Biochemist: The target is a DUF370 domain-containing protein, with this sequence: MMYVHAGNSRIIRTKSIIGIFDMDTATMAPATREFLKRAEKDGRLVNIREELPKSFIVTEDPGKKVYVSQLSVGALIGRSREGE

The starting antibody Fv is: VH: QVQLVQSGAEVKKPGSSVKVSCKASGGTSRISLIGWVRQAPGQGLEWVGSVITTVDLPNYARKFQGRVTITADKSSNIAYMELTSLRFEDTAVYYCARRDYRRGKYVTPKSFHAMDVWGQGTTVTVSS VL: QSALTQPPSASGSPGQSVTISCTGTYNDVGKELVFSWYQQHAGKVPKLMIFEDSKRASGVPDRFSGSKSGNTASLTVSGLQAEDEADYYCSSGPIYGPGLVFGGGTKLTVL

Modelled complex:
């Protein structure tokens, strides 16, 4: 089973990842901002570090956690490929 | 063998709404993303929007923002596209399509581009 | 709306090669585009041919190839056959972020 190290000792199963999104460009869409607000309200939003967020990771694990990461989408994609 | 089956043709008046359904069957219990594409008579393909069905994350083309709602019912394996305040120019064939979910390798935003399974289309005619 | 420009038509004789271009008309600095190509025969639903710039979809013959240079994608159809006569659409979105657009389509005629 393969994992992605998403920073700050957080690991995420690669096969549970639905999408990895750039924070700045994805949140230009109102529907995306609403999605993140709902995730926060529901306690599903996990801030990996308090540094400037660069990405968020949407998962389909039980609890459907959404991880906010200081790593870029490119960095996370590279890590998911290494976990193969 | 994923199959997408859409609801039947609709004739609507200007100002009304239409809701088109898209049911996945076959090995499709894991519909991760459903996209909607329309094609007006004699015209090209136009992106309407999508939803990631398992987490209810929609994305709408700017042209349709405010008039379209895309949803999914996971228990019935049906996705819906509702378009309101219909105009004559909304007359088109509306297709649902999906990205084949789960390769185990990469799940990124660019995955939304690869619509490899298409429904048969639903003709929506807006006329008075 | 359309950020992608395709020629409205292209043609070739059986056995020849034809290349259809698709150019992004909006260049966002710092964004990279990902292209796909769809084939649509008259009266039929679209069929995915190429995704992620150059990957062939399952069942697509290797005489169909895709490439990208800058913000221009190309679909090359070699060894043209009568059955290749169809409309071809490129689509694009940023690697990171929401959005997808289609080009206006290219009608490929086999002479």
């Amino acid at each position: 089973m393969m994992y992605v190290h998403a920073g700050n000792s957080r690991i995420i199963r690669t096969k549970s990842i639905i999408g990895i999104f750039d924070m700045d460009t994805a949140t230009m869409a109102p529907a995306t901002r609403e999605f993140l607000k709902r995730a926060e309200k529901d306690g599903r939003l996990v801030n990996i570090r308090e540094e400037l967020p660069k990405s968020f990771i949407v998962t389909e694990d039980p609890g459907k956690k959404v991880y906010v990461s200081q790593l870029s989408v490119g960095a996370l994609i590279g890590r998911s490929r290494e976990g193969e | 063998q994923v199959q997408l089956v859409q609801s039947g043709a609709e004739v609507k008046k200007p100002g009304s709404s239409v809701k088109v359904s898209c049911k996945a069957s076959g090995g499709t219990s894991r519909i991760s993303l459903i996209g909607w594409v329309r094609q007006a008579p004699g015209q090209g393909l136009e992106w309407v929007g999508s939803v990631i069905t398992t987490v209810d994350l929609p994305n709408y083309a700017r042209k349709f923002q405010g008039r379209v709602t895309i949803t999914a019912d996971k228990s019935s394996n049906i996705a819906y596209m509702e378009l309101t305040s219909l105009r004559f120019e909304d007359t088109a064939v509306y297709y649902c399509a999906r990205r084949d979910y789960r390769r185990g390798k990469y799940v990124t935003p660019k995955s939304f581009h690869a619509m490899d399974v298409w429904g048969q289309g639903t003709t929506v005619t807006v006329s008075s | 709306q359309s950020a992608l420009t395709q020629p409205p038509s292209a043609s070739g004789s059986p056995g020849q090669s034809v290349t259809i271009s698709c150019t992004g008309t909006y260049n966002d600095v710092g964004k990279e585009l990902v292209f796909s190509w769809y084939q649509q025969h008259a009266g039929k639903v679209p069929k995915l041919m190429i995704f992620e710039d150059s990957k062939r979809a399952s069942g697509v013959p290797d005489r169909f190839s895709g490439s990208k240079s800058g913000n221009t994608a190309s679909l090359t159809v070699s060894g043209l056959q009568a059955e290749d006569e169809a409309d071809y659409y490129c689509s694009s979105g940023p690697i990171y972020g929401p959005g997808l657009v289609f080009g206006g389509g290219t009608k490929l005629t086999v002479l």

Where is the site?

Structural biologist: It spans strand residues I18 to D22, F56 and V58, with nearby loops and helices bearing T32, F35, V73 and I77. Target residues have no prefix, while H: and L: mark the antibody's heavy and light chains, each numbered sequentially. Every structure and outcome here is a computed prediction, with no laboratory measurement behind it.

Biochemist: How does H:L57T + L:Y96I alter predicted recognition of the target?

Structural biologist: It worsens, and the candidate cannot be placed reliably. In the starting design, H:L57 in CDR-H2 rests against F21 and F35, and L:Y96 in CDR-L3 against D22, V73 and I77. Both replacements are smaller, so either might leave a gap.

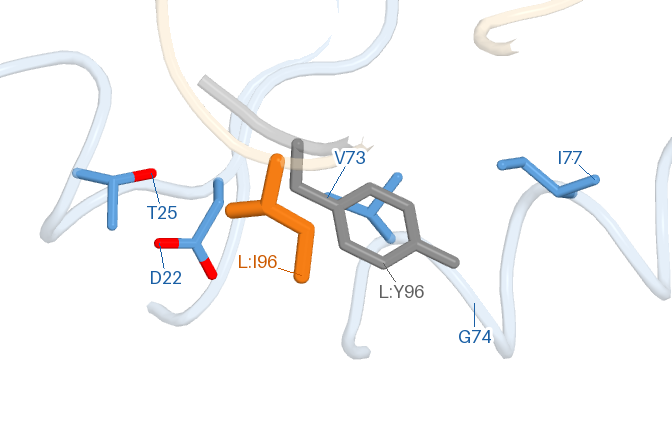
L:Y96I overlaid on the earlier pose near D22, V73 and I77, with the old side chain gray, the new one orange and target residues blue. Throughout, dashed lines are the polar contacts of just the one model drawn; the text goes by what most predictions agree on, which may be fewer bonds.

Biochemist: How does H:Y106W + L:G97F + L:P98V compare with the starting design in predicted affinity?

Structural biologist: It falls short, with no dependable pose. H:Y106 in CDR-H3 lies against E84, while in CDR-L3, L:G97 grazes T25 and A26 and L:P98 meets A26. Added bulk or altered loop shape could be responsible.

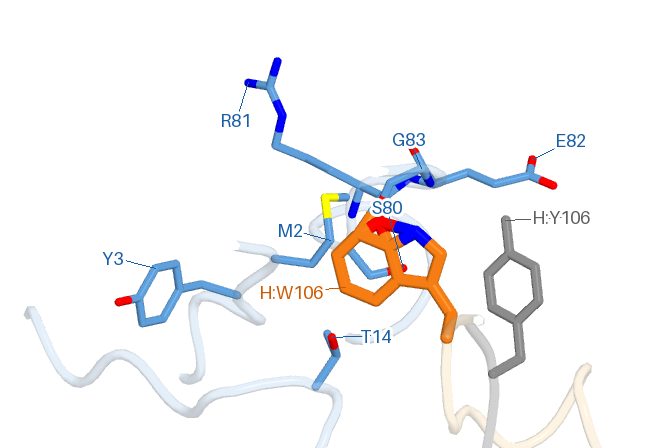
H:Y106W near T14, S80 and R81.

Biochemist: What happens to predicted affinity with H:L57M + H:Y106L?

Structural biologist: It rises, making this the best design so far. The longer, flexible H:M57 keeps F21 and F35 and also reaches F56. H:L106 trades E84 for T14 and I17, and L:D28 picks up M28. Both changes plausibly improve nonpolar packing, though their contributions cannot be separated.

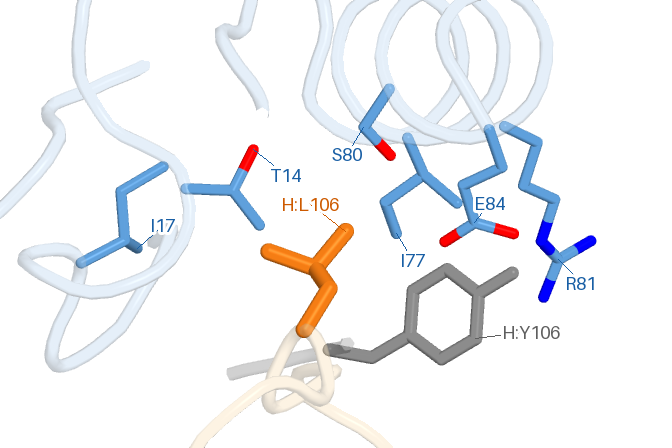
H:Y106L near T14, I17 and E84.

Biochemist: Does H:L106K + L:G97L raise, lower or preserve predicted binding?

Structural biologist: It lowers it, and the pose becomes uncertain. Lysine brings a charge where leucine meets T14 and I17, and L:G97L adds bulk beside T25 and A26. Either might be a poor fit.

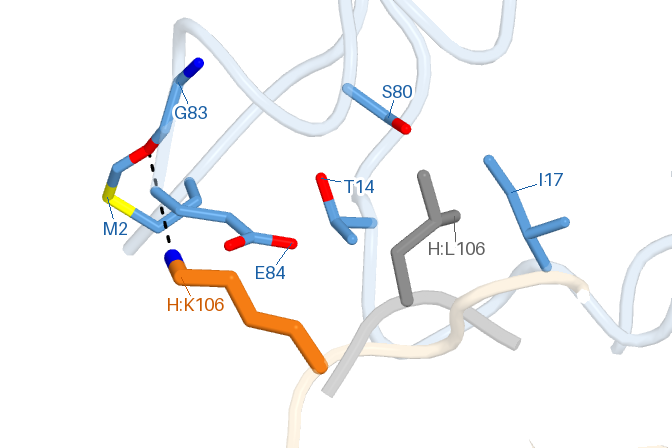
H:L106K near T14, I17 and S80.

Biochemist: Would L:Y96V + L:P98N compromise the modelled hold on the target?

Structural biologist: Yes, severely, and no convincing pose remains. L:Y96 contacts D22 and V73, with a hydrogen bond between its backbone and that of D22, and L:P98 sits against A26. Shrinking one and making the other polar may unsettle CDR-L3.

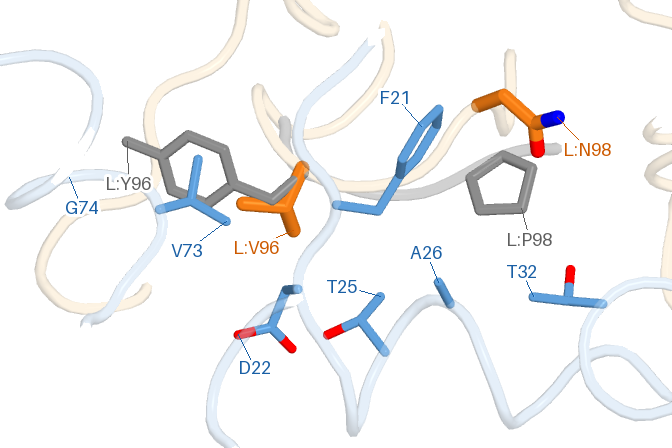
L:Y96V + L:P98N near D22, A26 and V73.

Biochemist: How does H:M57L + H:Y101I affect predicted recognition?

Structural biologist: It worsens. Back as leucine, H:57 keeps F35 but loses F21 and F56. H:V107 gains I18, while L:D28 loses M28. Neither residue at H:101 in CDR-H3 makes steady contact, so reduced packing at H:57 is the likelier cause, although an indirect effect is possible.

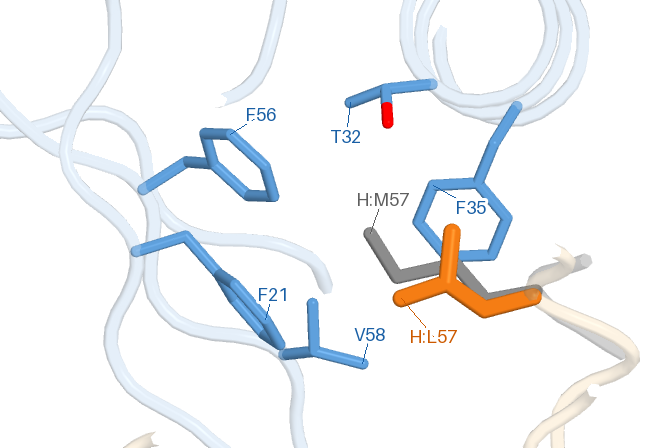
H:M57L near F21, F35 and F56.

Biochemist: How does H:R30P + H:I52S compare with the best design so far?

Structural biologist: Its predicted affinity falls far short, and its placement is unreliable. H:R30 in CDR-H1 forms a salt bridge with E60, and H:I52 in CDR-H2 covers I18. Proline cannot supply the charge, and serine offers little nonpolar surface, so both losses may matter.

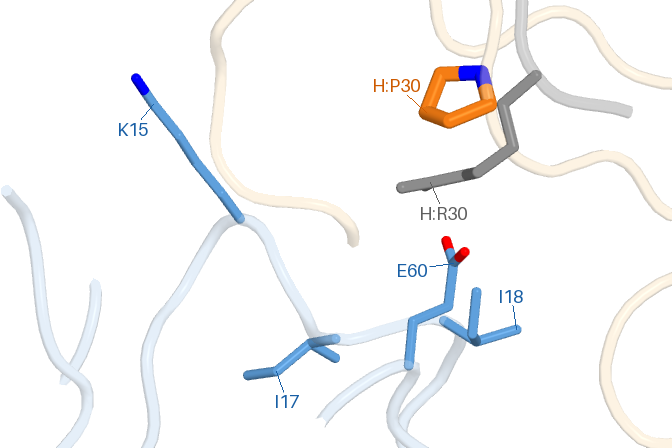
H:R30P overlaid on the earlier pose near K15, I17 and E60.

Biochemist: What does H:M57F do to predicted affinity?

Structural biologist: It rises, and this becomes the best design so far. The ring keeps F21, F35 and F56 and adds T32 and V58, apparently filling this aromatic pocket more completely. This single change wins even though H:T54 loses its backbone hydrogen bond with K64, L:D28 leaves M28, and L:Y96 stops packing against D22.

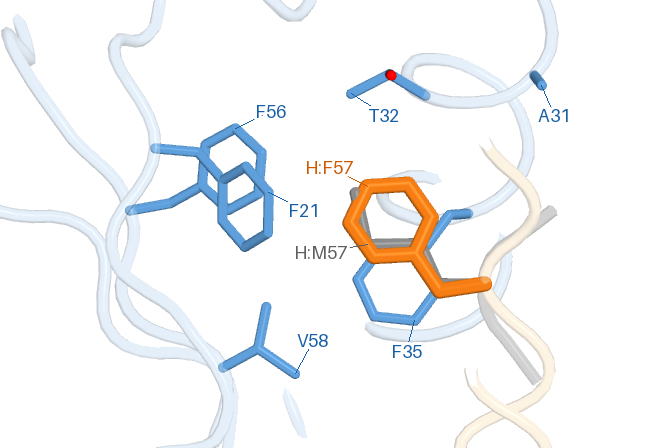
H:M57F among F21, T32, F35, F56 and V58.

Biochemist: Does H:T54V raise, lower or preserve predicted binding?

Structural biologist: It roughly preserves it, so threonine stays. H:T54 in CDR-H2 only brushes I18, E60 and K64. The similarly shaped valine settles against I18 and restores the backbone hydrogen bond with K64, but these contacts bring no clear benefit.

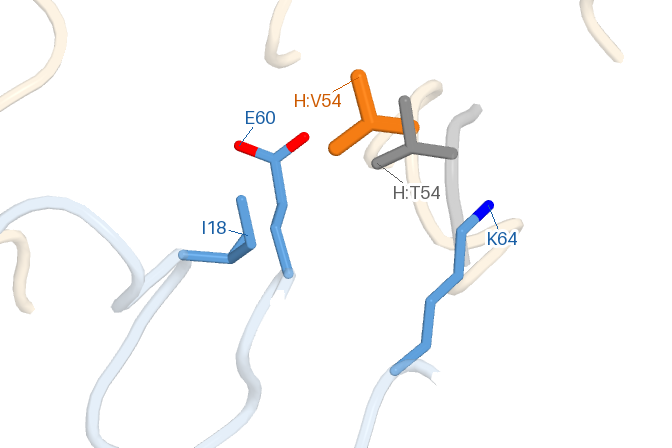
H:T54V near I18, E60 and K64.

Biochemist: Would H:V107T + H:T108G weaken the modelled hold?

Structural biologist: Probably not; it stays about the same, and the candidate is not adopted. These CDR-H3 positions give up packing on I18 and a light touch on I77. The pose shifts, with L:K31 meeting V73 and L:Y96 moving from V73 to I20, which may compensate.

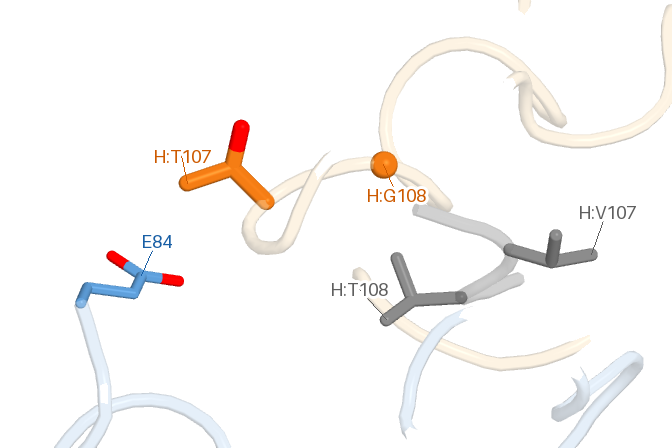
H:V107T + H:T108G near E84, with the old binder overlaid on the new pose.

Biochemist: How does H:V55I + L:Y96S alter predicted recognition?

Structural biologist: It worsens sharply. In CDR-H2, H:I55 meets I18, F35 and V58 just as valine does, but H:F57 loses V58. L:S96 keeps V73 and loses I77. Crowding by isoleucine, loss of the tyrosine ring, or both could explain it.

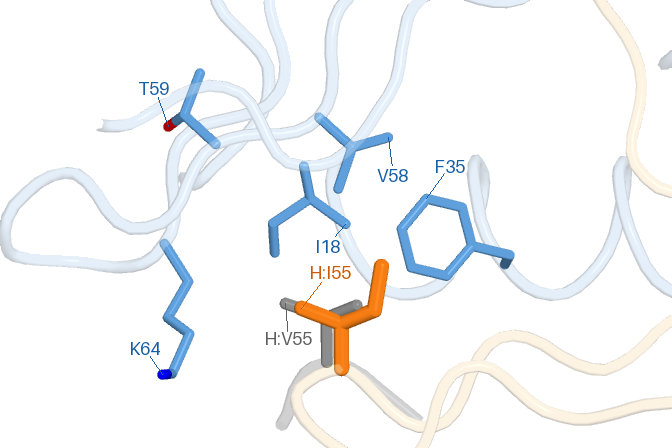
H:V55I near I18, F35 and V58.

Biochemist: How does H:D56P measure up in predicted affinity?

Structural biologist: It falls far below the best design so far, with no trustworthy pose. H:D56 makes a backbone hydrogen bond with R38. Proline restricts the backbone and removes its amide hydrogen, which may distort CDR-H2 right beside H:F57.

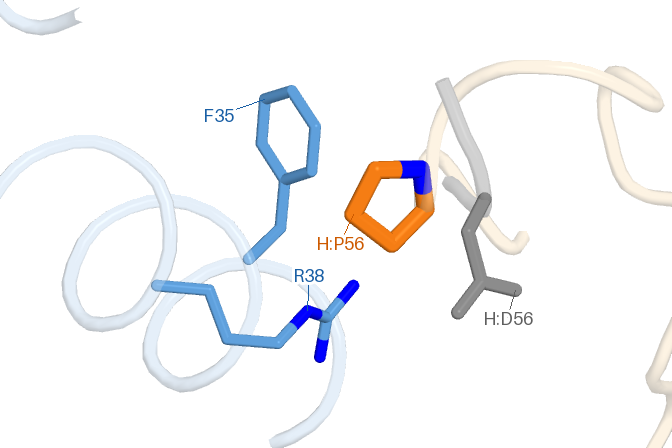
H:D56P overlaid on the earlier pose near F35 and R38.

Biochemist: Which way does predicted affinity move with H:F57T + L:Y96I?

Structural biologist: It falls steeply, and the pose is unresolved. Threonine is probably too small and polar for the pocket around F21, F35 and F56, while isoleucine replaces the ring lying on V73 and I77. Neither change is isolated.

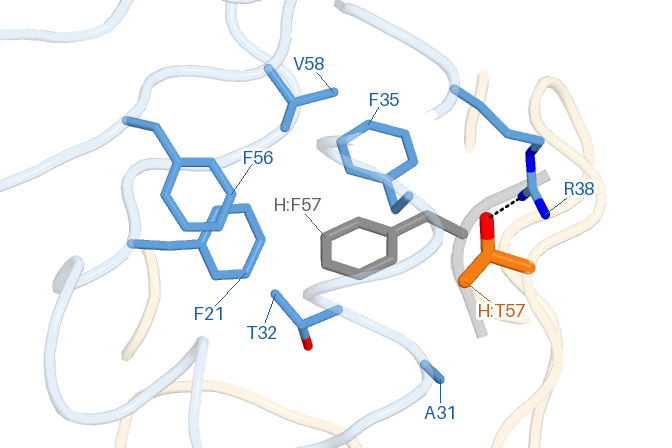
H:F57T near F21, F35 and F56.

Biochemist: Does H:D56W + H:F112T raise, lower or preserve predicted binding?

Structural biologist: It lowers it greatly. H:W56 keeps the backbone hydrogen bond with R38, but H:112 in CDR-H3 loses its contact with I18. That loss may matter, as may removing a negative charge near R38.

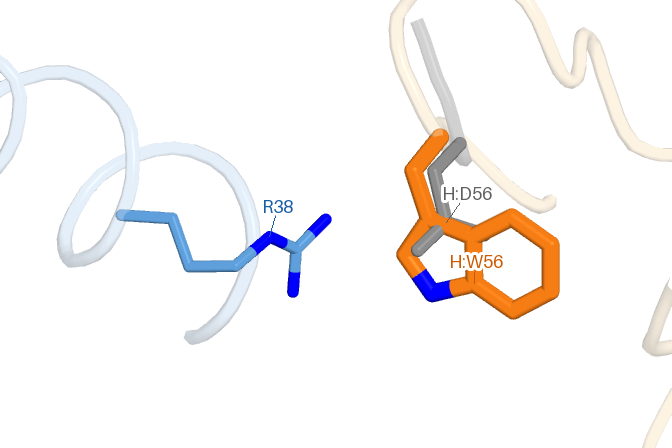
H:D56W beside R38.

Biochemist: Would L:P98I compromise the modelled hold?

Structural biologist: That is unlikely; it stays much the same, so proline remains. Both residues lie against F21 here, suggesting that either nonpolar side chain serves. Salt bridges appear from H:R30 to E60 and from L:K31 to D22 without a clear gain.

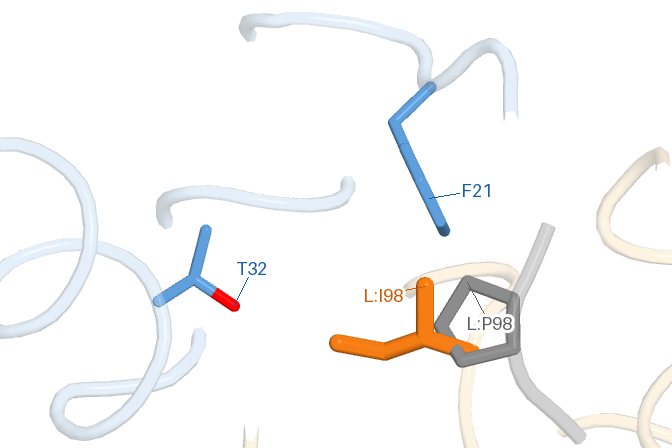
L:P98I near F21 and T32.

Biochemist: How does H:I31V + H:L106F affect predicted recognition?

Structural biologist: It improves, giving a new best design so far. In CDR-H1, H:V31 meets I18, where isoleucine has no steady contact. H:L106 touches just T14 by this stage, whereas H:F106 spreads across I17, I18, G19, I20 and S80. H:V107 pairs its backbone with that of I18, H:R30 hydrogen-bonds to the I17 backbone, and H:I52 reaches F21. The flat ring may help seat CDR-H3 along the strand, though the two changes share the credit.

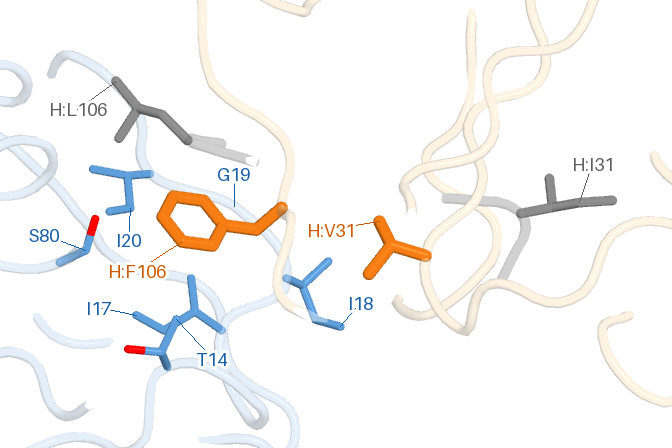
H:I31V + H:L106F near I17, I18, G19 and I20, with the old binder overlaid on the new pose.

Biochemist: How does H:T53P + H:A114G + L:P98L compare in predicted affinity?

Structural biologist: It outperforms the best design so far and replaces it. L:P98 sits against A26 in the preceding design, and leucine reaches F21, while H:I52 loses F21. H:53 in CDR-H2 and H:114 in CDR-H3 make no steady contact before or after, but might influence loop shape. The contacts do not settle which change helps.

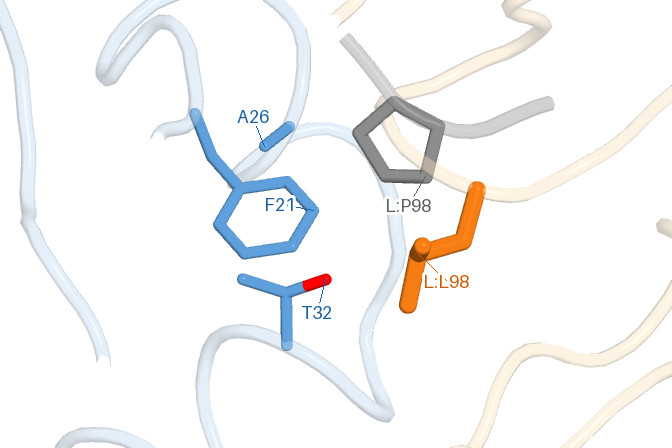
L:P98L near F21, A26 and T32.

Biochemist: What is the effect of H:P58V + L:G97V on predicted affinity?

Structural biologist: It falls. H:58 in CDR-H2 skims A31 either way. L:V97 presses on F21 and A26, which glycine only grazes, and H:N59 gains a hydrogen bond to T32, but L:L98 loses F21. Valine may displace that leucine, or losing proline may loosen CDR-H2.

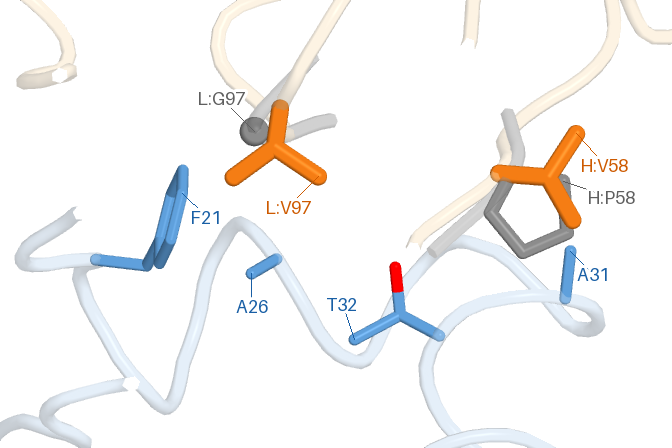
H:P58V + L:G97V near F21, A26, A31 and T32.

Biochemist: Which design is best overall?

Structural biologist: The one carrying H:I31V + H:T53P + H:L57F + H:Y106F + H:A114G + L:P98L relative to the start. Its predicted binding is far better, and its interface is modelled with confidence. Its sequence is: VH: QVQLVQSGAEVKKPGSSVKVSCKASGGTSRVSLIGWVRQAPGQGLEWVGSVIPTVDFPNYARKFQGRVTITADKSSNIAYMELTSLRFEDTAVYYCARRDYRRGKFVTPKSFHGMDVWGQGTTVTVSS VL: QSALTQPPSASGSPGQSVTISCTGTYNDVGKELVFSWYQQHAGKVPKLMIFEDSKRASGVPDRFSGSKSGNTASLTVSGLQAEDEADYYCSSGPIYGLGLVFGGGTKLTVL

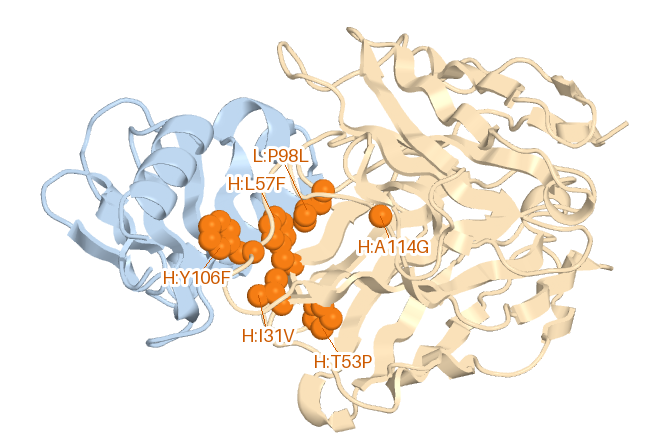
The final complex, with the target pale blue, the binder pale orange and side chains that differ from the start as orange spheres.

Biochemist: So what does this target want from a binder?

Structural biologist: The predictions favor nonpolar coverage of the strand and its neighboring pocket. The clearest preference is phenylalanine at H:57, among F21, T32, F35, F56 and V58. They also favor phenylalanine at H:106 over I17 to I20, with H:V107 pairing backbone to backbone with I18 and I20. Compact valines at H:31 and H:55 cover I18, and a nonpolar side chain at L:98 meets F21. Around this core, positively charged H:R30 and L:K31 pair with E60 and D22.

They disfavor proline at H:56. With less certainty, because the changes come in combination, they also disfavor a small polar residue at H:57, lysine or tryptophan at H:106, shrinking L:Y96, enlarging L:G97, and stripping away the side chains of H:R30, H:I52 or H:F112. Extra contacts alone do not guarantee better predicted binding.